Substitutions at the interface between a nanobody and a HicA family toxin

The starting design was a nanobody (VHH) modelled against a type II toxin-antitoxin system HicA family toxin, where it lay across several strands and their adjoining loops and reached the C-terminal tail.

Target sequence: MTFTAKTEKIKSALTSKGFVKEERSKHTFYILVVDGKKTPIHTKLSRGSKEYSKKLLSFMREQLGFEKMRELKDFIECPMSKEEYVRILEERGRI

Starting design: QVQLVESGGGLVQPGGSLRLSCAASGRNANLYDMNWVRQPPGKGLEWVSGIYDDDDFETYADSVEGRFTIIRDNDKKMVYLQMTSLKTEDTAVYYCAKGPPGAGRLYFDYEGQGTQVTVSS

Folding the sequences together gives this model.
């Protein structure tokens, strides 16, 4: 099963998990903020894309600290909470 | 097999400036995901700044934003940390690290001993 995701669903998931948007010249960046402090965790979205394919989602998976695509799917499709996401990152030393 | 060597540390007074250097060498010595981290005395590693991918996306910990600037020179395989308005709490050993944001925080490849920055009167 090939997992794809709509850009607006990705934006909603990022915002709900504590990412904040920063617009830059080529891309929109989303940076994770935990307890009011910016972390090195981030991802980028290209302007104009309505849906993300497997290759781009694989890059996002790595940037968000996930080891498996199922974890990214849970992140985007909202079984995963912000608290669960932060715990995963802490357990893996990403924050 | 990237090797990273930090330099440029020293003793400065509060309000002073330093520029740290990170020289990259080795077979896969691209600079696309580079970070500065620091270890204050008696404390764990703390992420300071990163510069990512080919569009120079720079980001900073809140404690240093506005005072520190990360600079990447791909041709010379160098990354710099320009530090200004230094404070005593910036005292630490500074390391550069290659990898995805946060990915190598516990596994940063330290070449040598890092570079000591001491901010004291």
């Amino acid at each position: 099963m090939t997992f794809t995701a709509k850009t607006e669903k990705i934006k909603s998931a990022l915002t709900s998990k504590g990412f904040v948007k920063e617009e830059r010249s080529k891309h929109t960046f989303y940076i994770l903020v935990v307890d009011g402090k910016k972390t090195p965790i981030h991802t980028k979205l290209s302007r104009g894309s309505k849906e993300y394919s497997k290759k781009l989602l694989s890059f996002m998976r790595e940037q968000l600290g996930f080891e498996k695509m199922r974890e990214l799917k849970d992140f985007i499709e909202c079984p995963m909470s912000k608290e669960e996401y932060v715990r995963i990152l802490e357990e893996r030393g990403r924050i | 097999q990237v090797q990273l060597v930090e330099s440029g540390g020293g003793l400065v007074q509060p309000g002073g400036s330093l520029r740290l250097s990170c020289a990259a060498s080795g077979r896969n010595a691209n600079l696309y995901d580079m970070n500065w981290v620091r270890q204050p005395p008696g404390k764990g590693l703390e992420w300071v700044s990163g510069i990512y991918d080919d569009d120079d996306f720079e980001t900073y910990a809140d404690s240093v934003e506005g005072r520190f600037t990360i600079i990447r020179d791909n041709d010379k395989k160098m990354v710099y940390l320009q530090m200004t308005s230094l404070k005593t709490e910036d005292t630490a050993v500074y390391y550069c690290a290659k990898g995805p944001p946060g990915a190598g925080r516990l596994y940063f490849d330290y070449e040598g001993q890092g570079t000591q920055v001491t901010v004291s009167s």

Residues are numbered sequentially along each chain, not by an antibody scheme. On the strands, binder F57 rested against target R24, F29, I31 and H42, binder Y52 also met H42, and binder D55 hydrogen-bonded to target H27. Salt bridges joined binder D53 and E65 to target K44 and K38, respectively. Binder W47 covered target T39 and P40, while binder P101 and R105 held the tail. All structures and outcomes described here were computational estimates, and none was measured in an experiment.

The first mutant combined Y52->V, D55->Y and F57->Y, replacing residues that touched target H42, H27 and the patch around F29. It scored far below the starting design, which remained the running best. It could not be placed reliably on the toxin, so no contacts explained the loss.

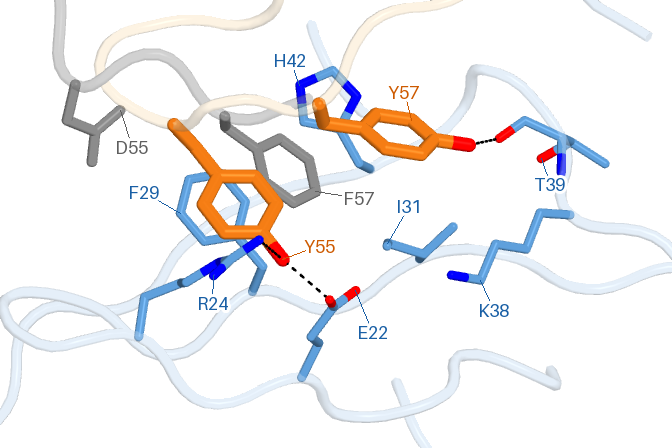
Binder F57->Y and D55->Y near target R24, F29, I31 and H42, with old side chains gray, new ones orange and target residues blue. These views use one predicted model apiece and draw its polar contacts as dashes; the text follows the consensus of the predictions, so the two can differ.

T59->W, P100->D and G102->D altered peripheral binder residues: the first grazed target I31 and K38, the second R94, and the third P40, I41 and the tail. This mutant was predicted to bind more weakly than the starting design. Its pose was uncertain, and no single substitution could be blamed.

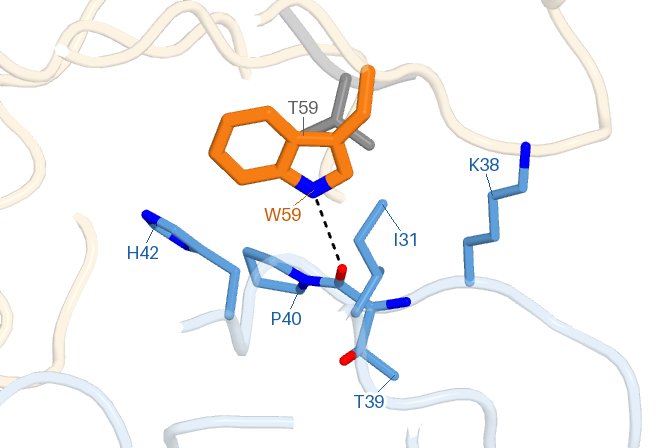
Binder T59->W beside target I31, K38 and P40.

In the mutant carrying D33->E, D55->E and G104->K, only D55 had previously had a steady partner, target H27. It scored above the starting design and became the running best. Binder E33 hydrogen-bonded to target H42, and binder E55 bonded to target S25, H27 and the backbone of S25 and K26, while K104 stayed free. The pose shifted, bringing binder D53 against target F29 and binder F57 away from target H42 toward E22. The extra methylene of each glutamate plausibly let the acids reach new partners.

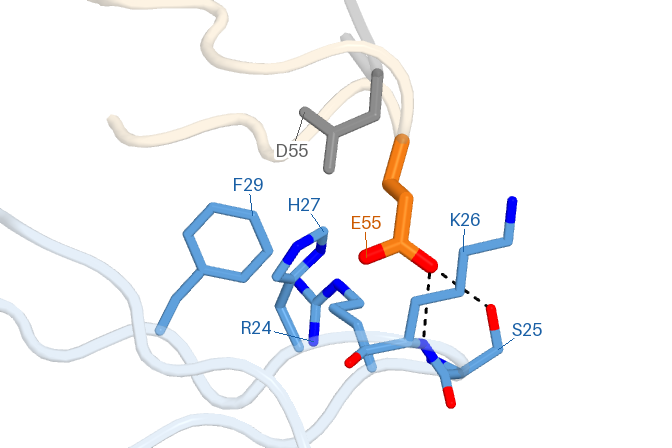
Binder D55->E beside target S25, K26 and H27.

D53->S replaced the aspartate that touched target F29 and paired with K44, and L106->G changed a residue with no regular partner. The pair was predicted to diminish binding greatly. No dependable pose emerged, although a lost salt bridge was a reasonable suspicion, since serine has no charge.

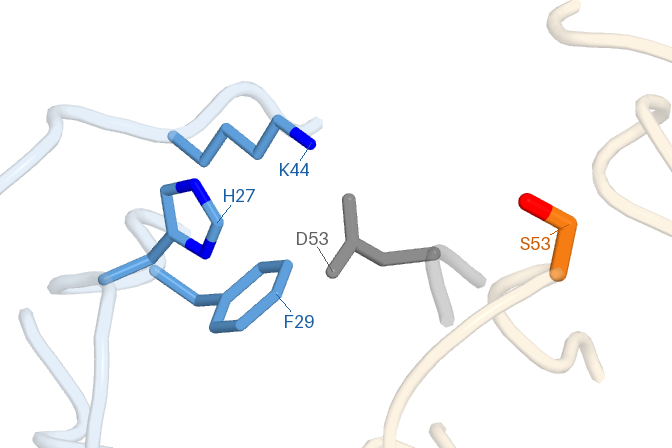
Binder D53->S, laid onto the earlier pose, near target H27, F29 and K44.

E33->Y and Y52->V changed two binder residues touching target H42, and Y107->P replaced a tyrosine lying against target P40, I41 and R94. The mutant scored far below the running best and had no clear placement. Disturbance around H42, or a proline constraining the binder's long loop, may have been responsible.

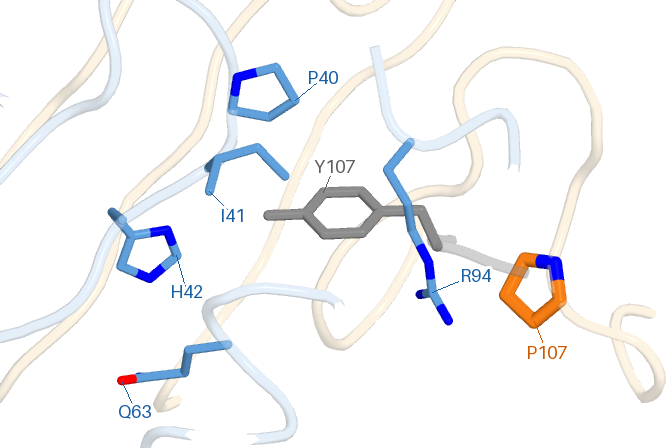
Binder Y107->P, superimposed on the earlier pose, near target P40, I41 and R94.

Next came D54->E, P101->V and A103->L. The proline by then rested on target F59 and E62, while the other two lacked steady contacts. The substitutions were predicted to boost binding and were carried forward. Binder V101 lay against target P40 and bonded through its backbone to R94; binder L103 met target I95 and formed a main-chain hydrogen bond with G93. Binder K104 also settled against G93, whereas E54 remained free. The aliphatic side chains probably suited the nonpolar surfaces of P40 and I95, helping to align the loop with the tail.

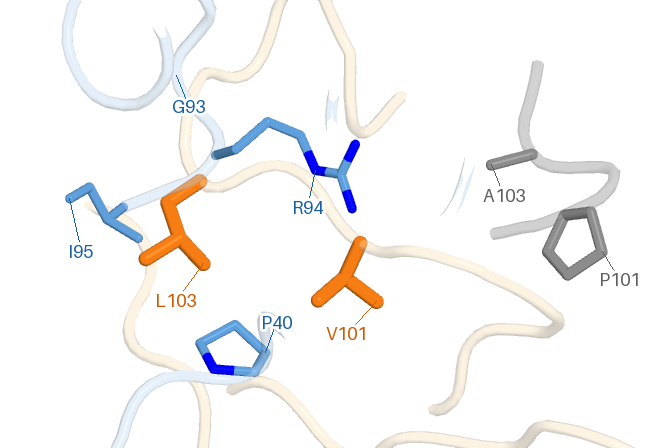
Binder P101->V and A103->L near target P40, G93, R94 and I95, with the old binder laid onto the new pose.

E55->L, F57->W and P100->L replaced the glutamate bonded to target S25 through H27, the ring on target E22, R24, F29 and I31, and a marginal proline. By the model, this mutant was far less likely to bind. Binder W57 gained a hydrogen bond to target E22 and binder L100 reached target E62 and Q63, but L55 only brushed H27. Losing the glutamate's hydrogen bonds, which a leucine side chain cannot make, may have outweighed those gains.

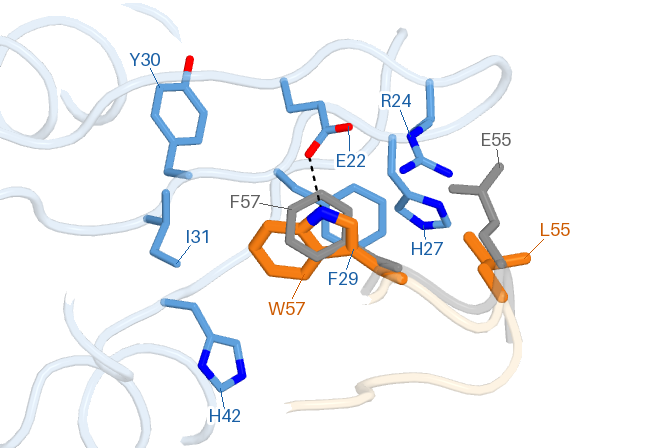
Binder F57->W and E55->L among target E22, H27, F29 and I31.

E33->D and E55->D shortened the acids touching target H42 and the S25 loop, and K104->Y changed the lysine against target G93. The result scored far below the running best. Although binder Y104 gained a backbone bond to G93, D33 scarcely reached H42, and D55 kept a hydrogen bond only to H27. This again suggested that reach mattered as well as charge.

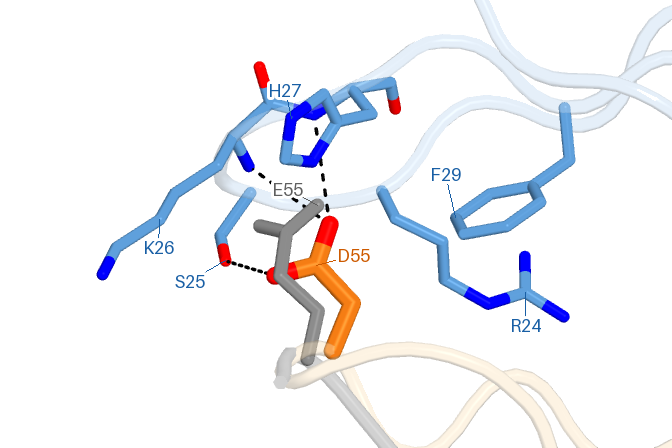
Binder E55->D next to target S25, K26 and H27.

Y52->T and K104->R, at the contacts with target H42 and G93, were predicted to weaken binding sharply. The complex was too uncertain to interpret, but arginine preserves lysine's charge, making the missing aromatic ring the likelier cause.

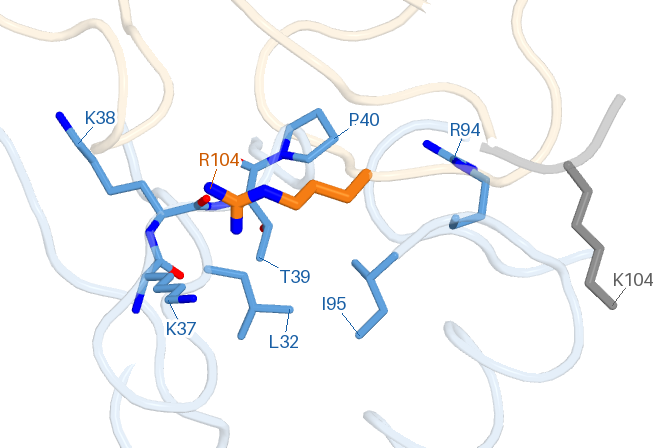
Binder K104->R, placed on the earlier pose, with target P40, R94 and I95.

Y52->H, D53->N and L103->D altered the binder's contacts with target H42, K44 and I95, respectively. The mutant scored far below the running best, without a trustworthy pose. Neutralizing the lysine's partner and setting a charge beside isoleucine could both have been costly.

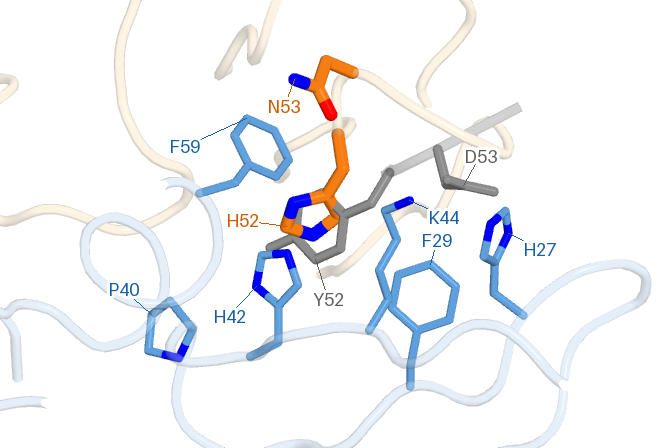
Binder Y52->H and D53->N near target F29, H42 and K44.

Y32->Q, Y52->S and K104->E replaced a tyrosine hydrogen-bonded to target K44 and the residues against target H42 and G93. Predicted binding was much weaker. Binder Q32 had no lasting partner, S52 and E104 made only glancing contacts, and D53 lost its packing against target F29 and K44. The two tyrosines may have helped to seat that aspartate.

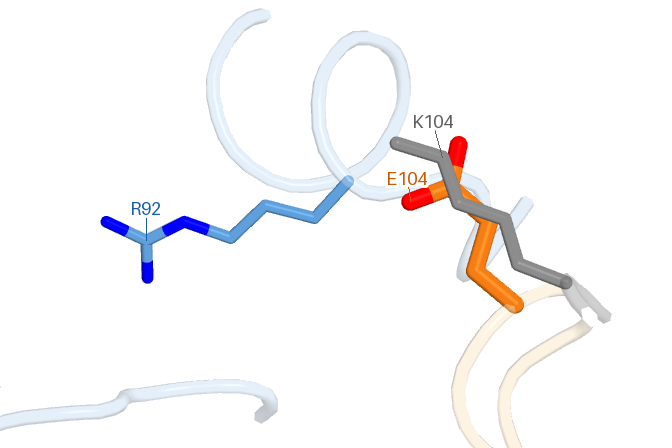
Binder K104->E near target R92, with the old binder overlaid on the new pose.

E33->Y, D53->T and P100->N affected the contact with target H42, the salt bridge to K44 and a faint contact with the tail. The model rated this mutant far less likely to bind and left its position unresolved. Like serine and asparagine, threonine could not supply the aspartate's charge, which may have contributed.

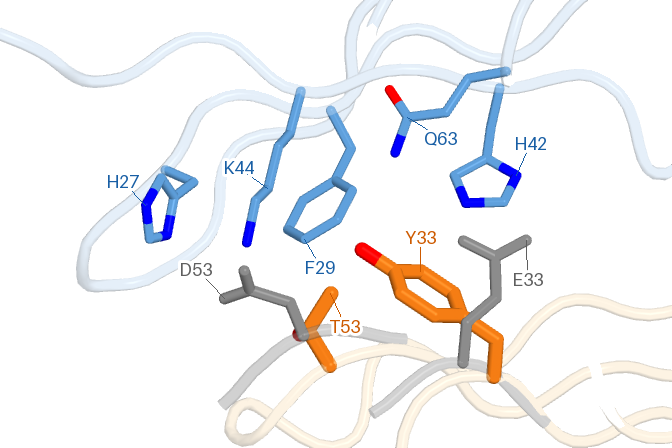
Binder D53->T and E33->Y near target F29, H42 and K44.

Y52->A, E55->D and F57->Y changed the residues on target H42, the S25 loop and the F29 patch. The combination scored far below the running best. No reliable contacts were available, though the smaller side chains at binder positions 52 and 55 may have fallen short of their partners.

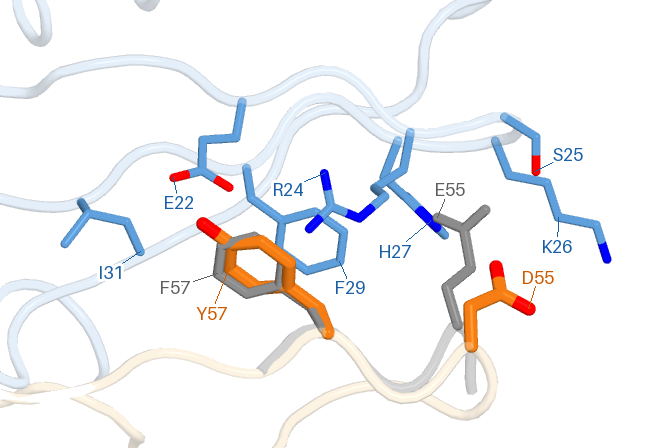
Binder E55->D and F57->Y, laid onto the earlier pose, near target S25, H27, F29 and I31.

E33->L, L103->F and Y107->N replaced residues resting on target H42, I95 and R92, respectively. The mutant was predicted to bind far more weakly. Binder F103 kept the leucine's contacts and added target P40, but L33 hardly met H42, N107 disengaged, and binder K104 no longer lay against target G93. The extra packing apparently did not repay those losses.

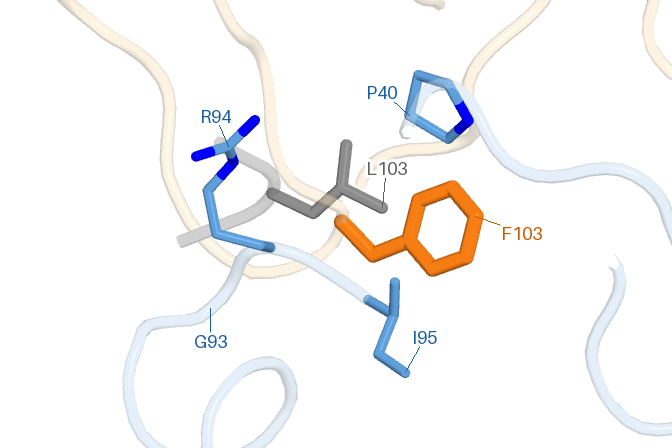
Binder L103->F beside target P40, G93 and I95.

Y32->D, Y52->V and Y107->P removed tyrosines that touched target K44, H42 and R92. This mutant scored far below the running best and adopted no convincing pose, perhaps because so much aromatic surface was gone.

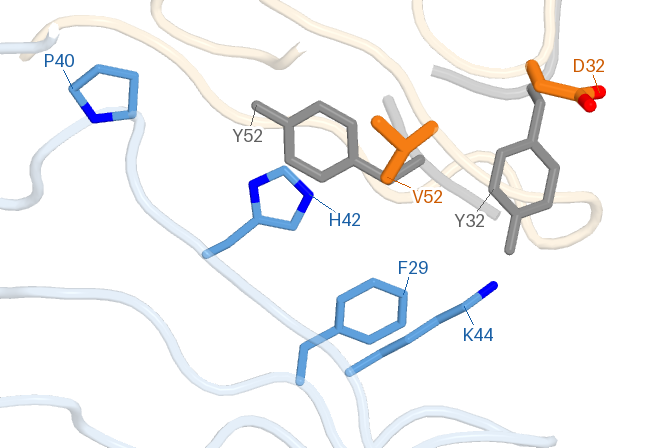
Binder Y52->V and Y32->D near target F29, H42 and K44.

Y52->V and Y107->P, at target H42 and R92, were also combined with R105->K, at a position that had lost steady contact. Predicted binding fell steeply, and the pose was again uncertain. Suspicion rested on the recurring valine and proline, whose effects could not be separated.

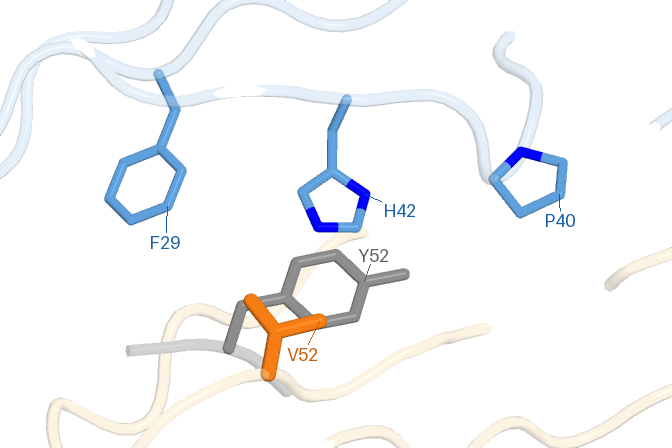
Binder Y52->V beside target F29, P40 and H42.

D53->K, E55->N and K104->T changed the partners of target K44, the S25 loop and G93. By the model, the mutant was much less likely to bind. Binder T104 gained hydrogen bonds to G93, but neither K53 nor N55 held the target. Repulsion between the new lysine and target K44 was a plausible contributor.

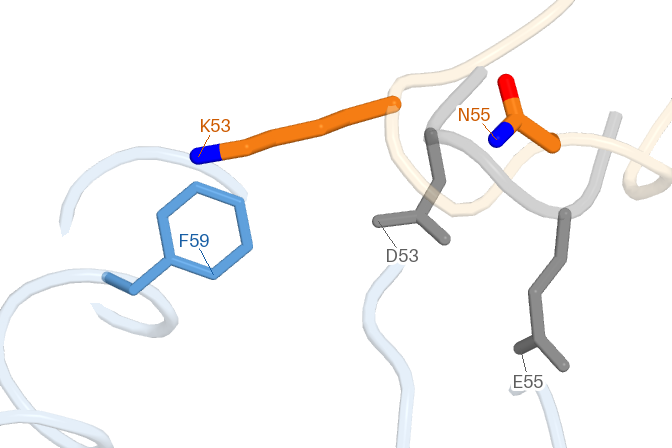
Binder E55->N and D53->K with target F59, the old binder laid onto the new pose.

G102->D and L106->R replaced a glycine that grazed target G93 and R94 and a leucine with no stable contact. The mutant scored above the running best, and both substitutions were kept. Binder D102 only skimmed target R92 and G93, and R106 found no steady partner, so the contacts did not explain the gain. G102->D had earlier appeared in a poorer mutant, a reminder that a combined outcome says little about each member.

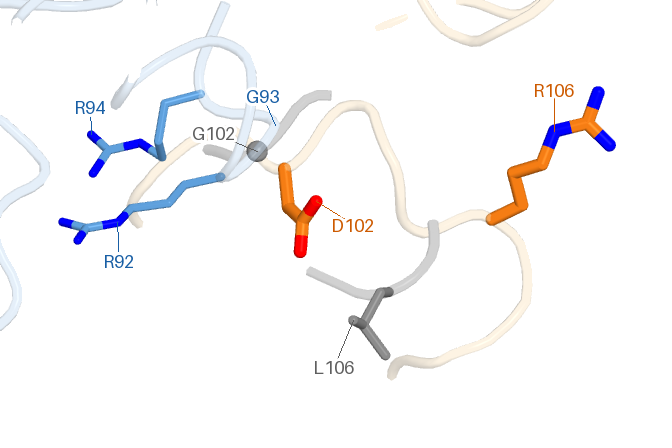
Binder G102->D and L106->R near target R92, G93 and R94.

This mutant was the best overall, carrying D33->E, D54->E, D55->E, P101->V, G102->D, A103->L, G104->K and L106->R. It scored far above the starting design, and its interface was predicted with moderate confidence.

Final design: QVQLVESGGGLVQPGGSLRLSCAASGRNANLYEMNWVRQPPGKGLEWVSGIYDEEDFETYADSVEGRFTIIRDNDKKMVYLQMTSLKTEDTAVYYCAKGPVDLKRRYFDYEGQGTQVTVSS

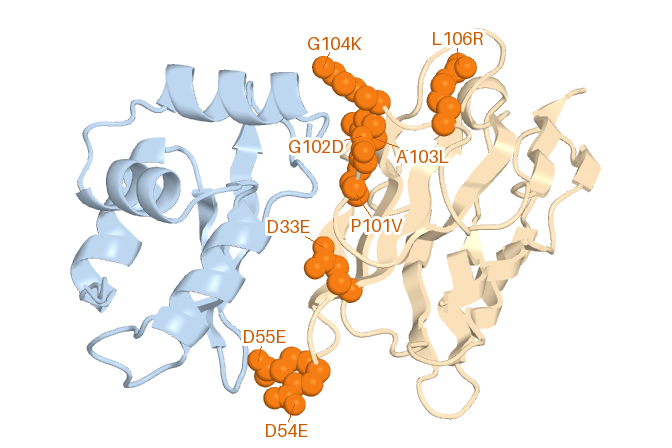
The whole final complex, with the target pale blue, the binder pale orange and side chains that differ from the start as orange spheres.

The predictions favored a binder that held both the target's strands and its tail, although no substitution was tested alone. On the strands and the adjacent loop, they favored aspartate at binder position 53 and tyrosine at 32 for target K44, tyrosine at 52 against H42, phenylalanine at 57 over F29 and I31, and a glutamate at 55, long enough to bond with S25, K26 and H27. At the tail, they favored aliphatic residues at binder positions 101 and 103 against target P40 and I95, with backbone bonds to R94 and G93, and lysine at 104 reaching the backbone of target E91. Binder W47 and E65 held the target's K38 loop but were never varied. The changes to avoid, as far as the predictions showed, were replacing binder Y52, removing the charge of D53, shortening or neutralizing E55, enlarging F57 and placing proline at position 107.